The site before us poses a problem of mixed chemistry. Nonpolar side chains lie among lysines, arginines and acidic residues, across helices and neighbouring loops, so a binder has to cover greasy surface while accommodating charges of both signs. The target is proteasome assembly chaperone 4 from Chloropicon, possibly just one domain of it, and the binder is a nanobody. Every structure and effect here comes from prediction, and none has been confirmed by experiment.

The target sequence: MQEGEGREGIRSVEFVVALPEELGTARASVSMLLLEHQMFVWIGDKANPLLESMHFAIGSKGGRAGGGSESVTTLFGNRFNALGEKISMRLCKKLGIPVVSSWNVKTSFPQEELDVLTNLICKSITDKYMEQHQVS

The starting nanobody: QVKLQESGGGLVQPGGSLRLSCASSVPISSILYMGWYRQAPGKQRELVAGITRRGSAYYADSVKGRFTISRDDAKNTVFLQMNSLTTEDTAVYYCNADKLTDDDYEDYWGQGTQVTVSS

Predicted structure:
Amino acid sequence: MQEGEGREGIRSVEFVVALPEELGTARASVSMLLLEHQMFVWIGDKANPLLESMHFAIGSKGGRAGGGSESVTTLFGNRFNALGEKISMRLCKKLGIPVVSSWNVKTSFPQEELDVLTNLICKSITDKYMEQHQVS
Amino acid sequence: QVKLQESGGGLVQPGGSLRLSCASSVPISSILYMGWYRQAPGKQRELVAGITRRGSAYYADSVKGRFTISRDDAKNTVFLQMNSLTTEDTAVYYCNADKLTDDDYEDYWGQGTQVTVSS
Repeated sequence: MQEGEGREGIRSVEFVVALPEELGTARASVSMLLLEHQMFVWIGDKANPLLESMHFAIGSKGGRAGGGSESVTTLFGNRFNALGEKISMRLCKKLGIPVVSSWNVKTSFPQEELDVLTNLICKSITDKYMEQHQVS
Repeated sequence: QVKLQESGGGLVQPGGSLRLSCASSVPISSILYMGWYRQAPGKQRELVAGITRRGSAYYADSVKGRFTISRDDAKNTVFLQMNSLTTEDTAVYYCNADKLTDDDYEDYWGQGTQVTVSS
């Protein structure tokens, strides 16, 4: 029998990712809402909290050539913000769960800089997620 | 598949220097982003430095001015020159390669090399 007091089915984790100055922002705030089989993640500036878009990624069922592909869709927001779709897709593929992300960091950078930013933030989120699911 | 092999770690005194190398099994000109991360015991893995295929370099604030990342496409190797080391730089350093394509969201990691800064 599990001890039932303080048992929580939903967890909220907040942290800051330090970013190189060359990317035009020194940090990104991350809020993760961990559900039993999926995650919502908000990425932005907590001093100016916005919700500009949401992008949902989920794994495809296998069973055909090309099985195991992930799919992403924009739930709302500017469809020109491809970075939000990339982040949801990358996290979904890496973590193996459905992911909704909301991207609210300035993105007026060239594509190479956006790829670096995506890499850094997704790795930090992945590391934090794995930390939260280790047995303690 | 990309295999990464780190070398150059070791024990060094504060104020000293080390040069880490990361050799790639594929041409590094085909990799969009390569970099170095480090992890000290009990801490989250953190970025140290990264370099793009075009040669743009990015550094964590904690190492800027002391560390230099560079690439040598002919040797398929990325280097991290670490100067003015302090005990706070003690960690396992991991090489990372990241290919971002429509069909390939995989990243690749080396096995890590220990850097210890101690008197």

We number sequentially along each chain, with no antibody scheme. At the outset, the binder's CDR2 faces the target's acidic E22, E112 and E113, while CDR3 faces its basic R90, K93, K94 and K123. Each variant is compared with the baseline, the best design so far.

We begin in CDR2, with S to P at position 56, and the prediction hardly moves. The serine only grazes target E112, whereas the proline rests against target L23. Binder Y33 and L47 lose nonpolar contacts, which may offset that gain. The baseline stays.

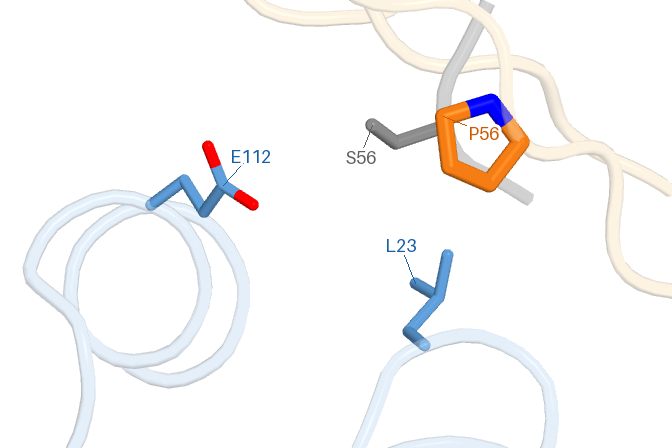
S to P at position 56 near target L23 and E112, with the old side chain gray, the new one orange and target residues blue. The close-ups each come from a single predicted structure, whose polar contacts are dashed; the text counts only contacts that most of the models share.

Next come S to N at position 56, A to V at 57 and L to M at 100. Together they come out about level. The asparagine hydrogen-bonds to target E112, the valine stays as marginal to target E22 as the alanine, and the methionine reaches target K86 and R90 from CDR3. Extra contacts need not improve a design.

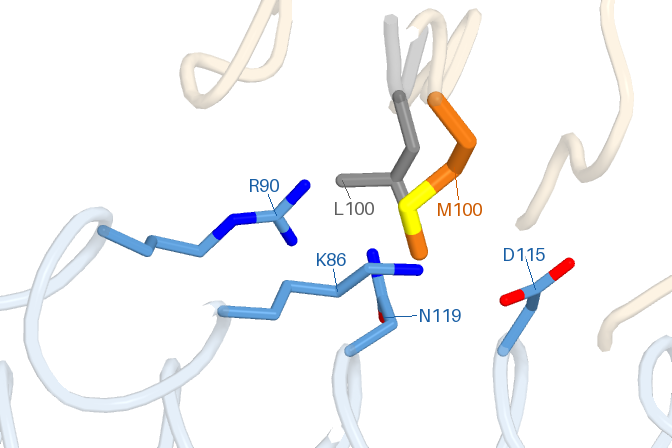
L to M at position 100, with target K86, R90, D115 and N119.

With T to D at position 52, in CDR2, we expect a far weaker binder. The threonine touches target E112 and hydrogen-bonds to it; with aspartate, no reliable complex emerges. Repulsion between neighbouring carboxylates is a plausible cause.

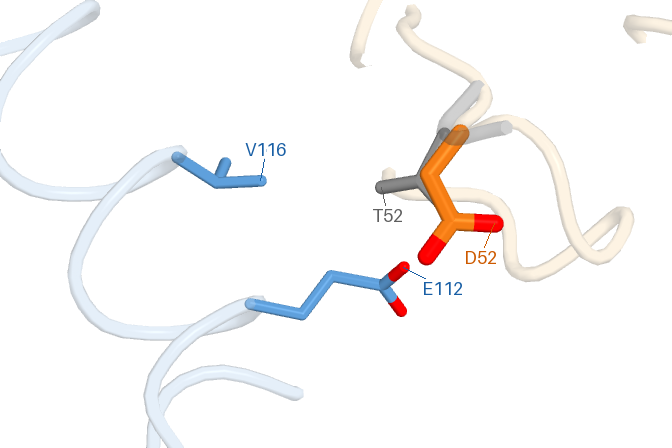
T to D at position 52, overlaid on the baseline pose, with target E112 and V116.

In CDR3, D to Y at position 107 comes out behind in the prediction. The aspartate forms salt bridges with target K94 and K123. Tyrosine lies against both lysines and target R90, but packing apparently cannot make up for the missing charge.

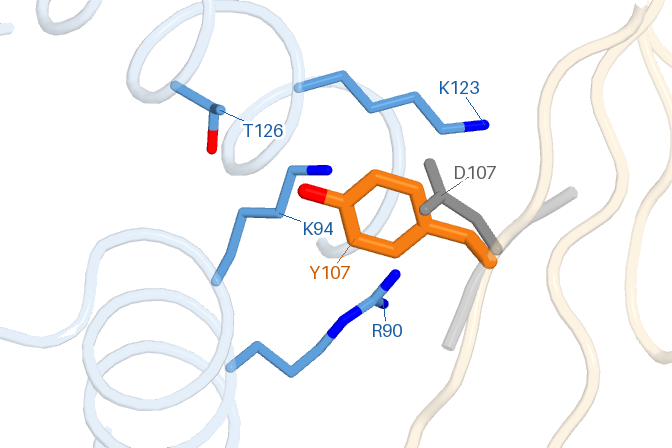
D to Y at position 107, with target R90, K94, K123 and T126.

R to K at position 54 leaves the prediction essentially unchanged. Both CDR2 side chains lie against target E112, and both are long and positive, which probably makes them interchangeable here.

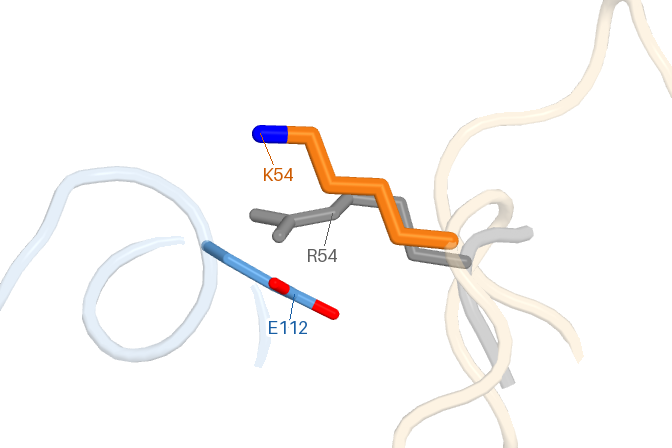
R to K at position 54, beside target E112.

Now take Y to E at position 59, N to Y at 96 and E to Q at 106. This variant falls far behind, with no dependable predicted pose. The original residues only brush the target: binder Y59 at P20 and E22, N96 at N119 and K123, and E106 at K93. Such light contacts do not explain the drop, and we cannot single out one replacement.

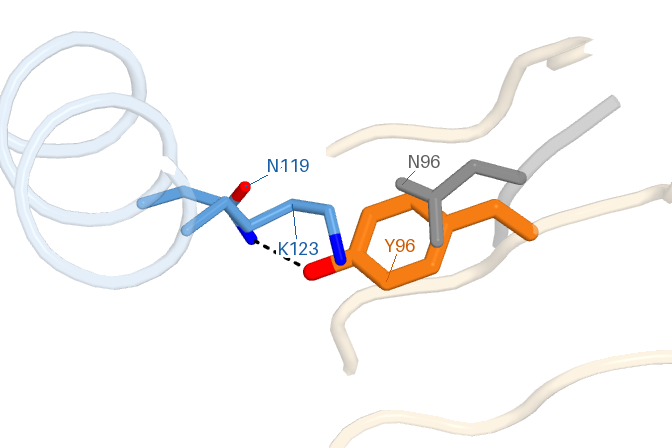
N to Y at position 96, with target N119 and K123.

Combining R to S at position 53, Y to R at 58 and Y to D at 105 gives what is expected to be a much weaker binder. Binder R53 scarcely meets target E112, but Y58 covers target P20, L23 and V116, and Y105 lies along target M89, R90 and K93. The variant has no convincing pose, perhaps because charges replace both packing rings, though the effects are inseparable.

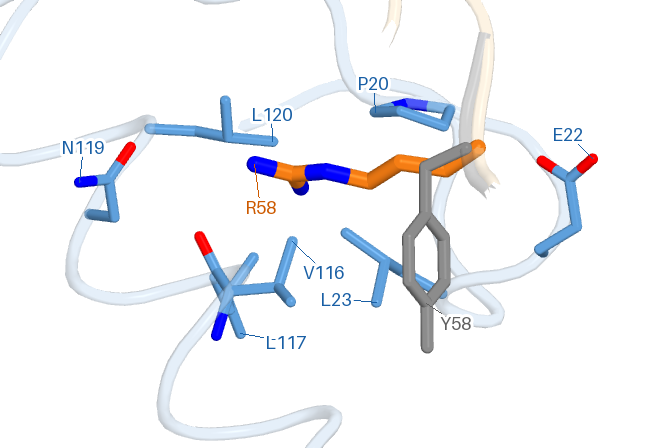
Y to R at position 58, overlaid on the baseline pose, with target residues including P20, L23, V116 and L120.

A to T at position 57, in CDR2, comes out ahead in the prediction. The alanine just skims target E22; the threonine makes a backbone-to-backbone hydrogen bond with target E21. The pose shifts, so that binder T52 trades target E112 for E113, binder Y33 gains target L120, and binder L47 loses its packing. Since the new bond uses the backbone, the side chain may act indirectly, by favoring a different loop placement. This becomes the baseline.

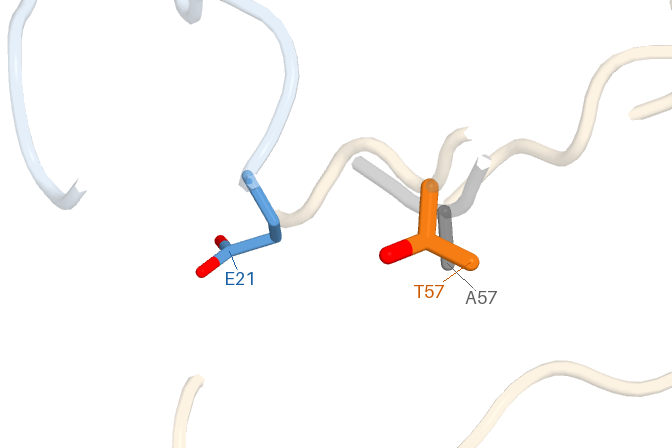
A to T at position 57 beside target E21, with the old binder overlaid on the new pose.

On that background, Y to I at position 33, S to N at 56 and D to P at 98 are together expected to weaken binding. In CDR1, isoleucine keeps the tyrosine's contacts with target V116 and L120. The asparagine merely touches target E22, where serine hydrogen-bonds to E22 and E113, and proline gives up the aspartate's salt bridge to target K123. Either polar loss could contribute.

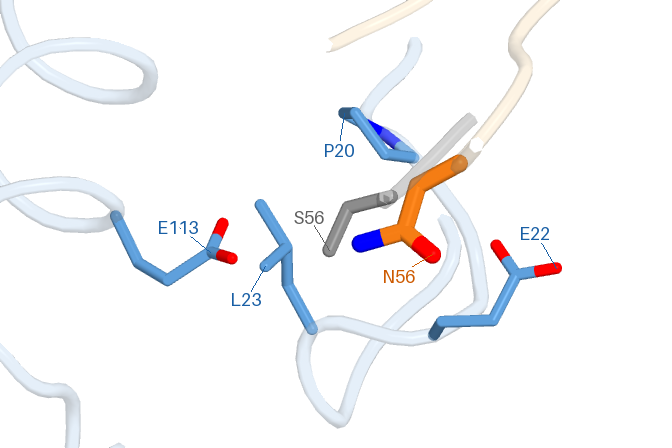
S to N at position 56, with target P20, E22, L23 and E113.

Y to L at position 33 finishes roughly even in the prediction. Leucine still covers target V116 and L120 and adds N119, while binder T52 lets go of target E113. An aromatic ring seems dispensable for this nonpolar contact, but the baseline keeps its tyrosine.

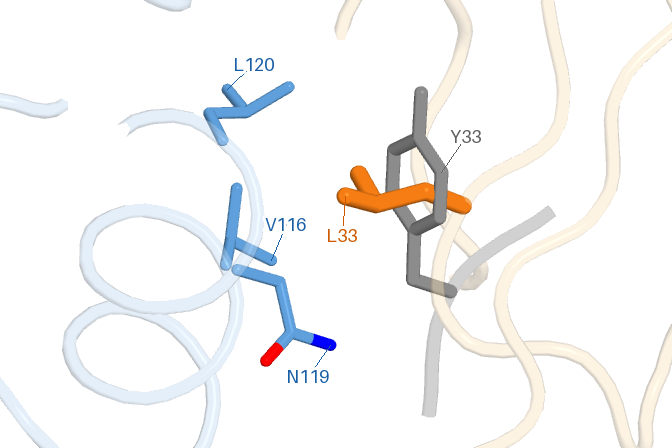
Y to L at position 33, with target V116, N119 and L120.

Consider Y to G at position 58, N to D at 96 and D to S at 98. The prediction puts this variant far behind, without a trustworthy pose. Glycine removes the ring that now sits against target L19, P20, L117 and L120. The other replacements alter the binder's hydrogen bond and salt bridge to target K123, so the cost may be shared.

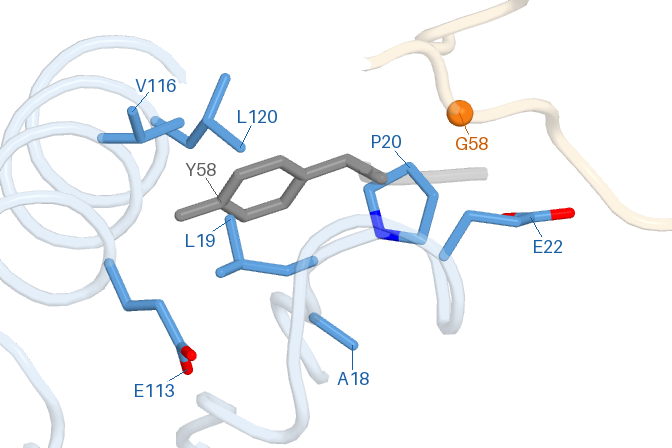
Y to G at position 58, with target residues including L19, P20, V116 and L120.

T to S at position 52 makes no appreciable predicted difference. Serine retains the hydrogen bond to target E113 and the contact with V116. Recalling the aspartate, we can infer that a small, neutral hydroxyl suits this spot and that the methyl is optional.

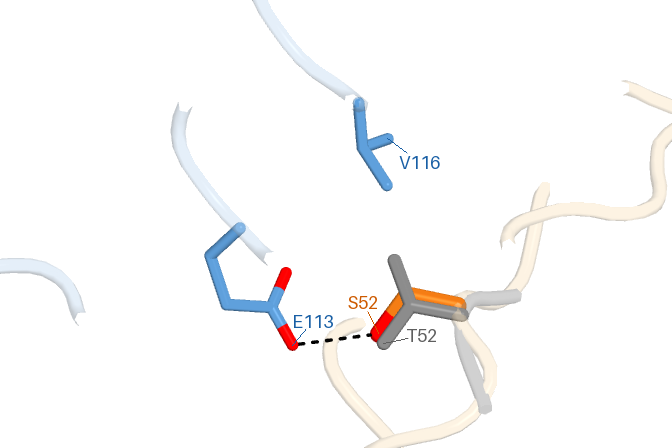
T to S at position 52, with target E113 and V116.

From Y to R at position 33, T to N at 52 and Y to K at 58, we expect far weaker binding. No credible pose is found. Both tyrosines pack against nonpolar target residues, including L120, where burying a charge would probably be costly. The threonine's hydroxyl, bonded to target E113, disappears too, so the cause remains open.

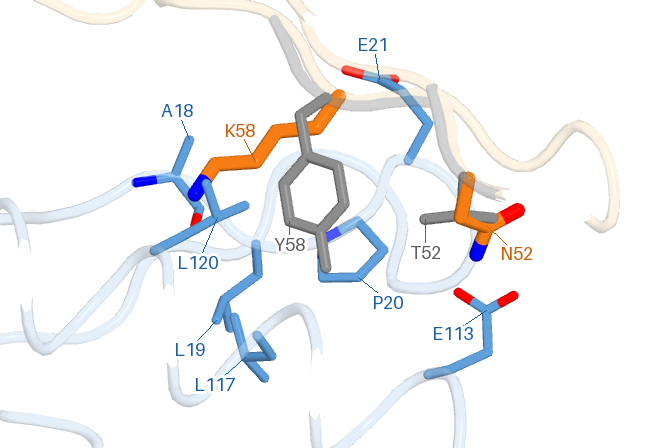
Y to K at position 58 and T to N at 52, overlaid on the baseline pose, with target residues including P20, E113, L117 and L120.

I to L at position 31, S to P at 56 and Y to F at 58 come out ahead in the prediction. Position 31 has no consistent target contact before or after, and proline abandons the serine's hydrogen bonds. The pose shifts, seating phenylalanine against target P20, E22, L23, V116 and L120. Binder Y33 gains a hydrogen bond to target K123, while binder T52 loses its contacts. A ring without a hydroxyl may suit this largely nonpolar patch, but no variant isolates it. All three replacements enter the baseline.

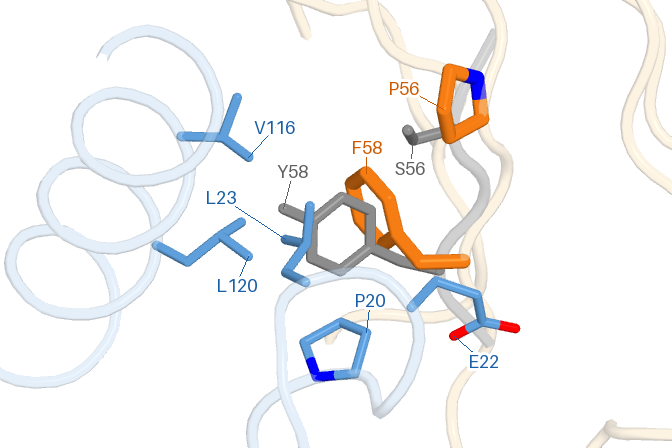
Y to F at position 58 and S to P at 56, with target P20, E22, L23, V116 and L120 and the old binder overlaid on the new pose.

R to H at position 53 lands far behind in the prediction. In this baseline the arginine forms a salt bridge with target E112, which histidine, shorter and mostly neutral, hardly reaches. The pose moves and packing on target V116 and L120 is reduced, suggesting that the bridge helps hold CDR2 in place.

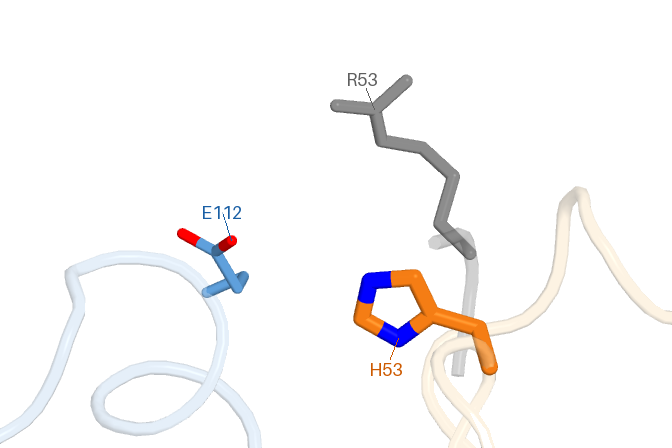
R to H at position 53, beside target E112.

Y to W at position 105 is expected to give a weaker binder. Tyrosine spans target M89, R90 and K93; tryptophan keeps R90 and picks up N119 but leaves the others. The larger ring seems to fit this helical surface less well.

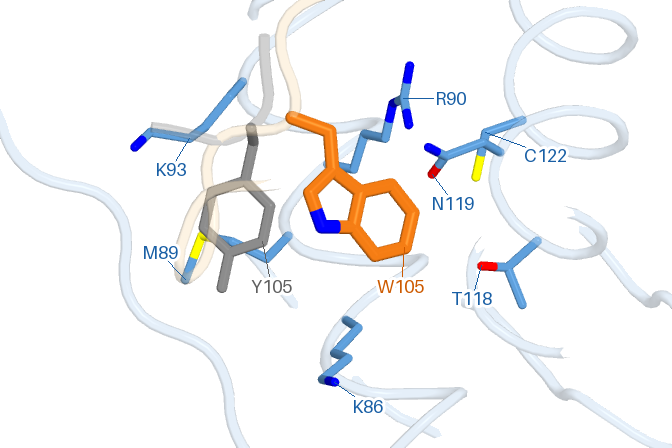
Y to W at position 105, with target residues including M89, R90, K93 and N119.

The best design overall therefore carries L31, P56, T57 and F58. It comes out far ahead of the start in the prediction, with moderate confidence in the modelled interface.

Its sequence: QVKLQESGGGLVQPGGSLRLSCASSVPISSLLYMGWYRQAPGKQRELVAGITRRGPTFYADSVKGRFTISRDDAKNTVFLQMNSLTTEDTAVYYCNADKLTDDDYEDYWGQGTQVTVSS

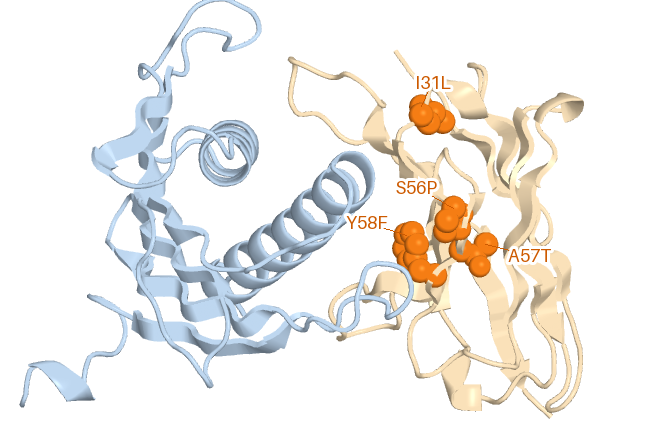
The final complex, with the target pale blue, the binder pale orange and side chains that differ from the start as orange spheres.

So what does this target want? The predictions favor a nonpolar centre flanked by complementary charges. Target P20, L23, V116 and L120 are covered by an aromatic ring at binder position 58 and by tyrosine or leucine at 33, supported by framework L47. On the acidic side, the predictions favor arginine at binder position 53 facing target E112, with threonine at 57; arginine or lysine at 54 and threonine or serine at 52 fare alike where tried. On the basic side, they favor binder D107 against target K94 and K123, and Y105 along target M89, R90 and K93. Binder D98 also bridges to target R90 and K123, though it is never tested alone.

The predictions argue against aspartate at binder position 52, against trading the salt bridges at 53 or 107 for histidine or tyrosine respectively, and against tryptophan at 105. Charge or glycine at 58 also looks unpromising, though that evidence comes only from combined replacements.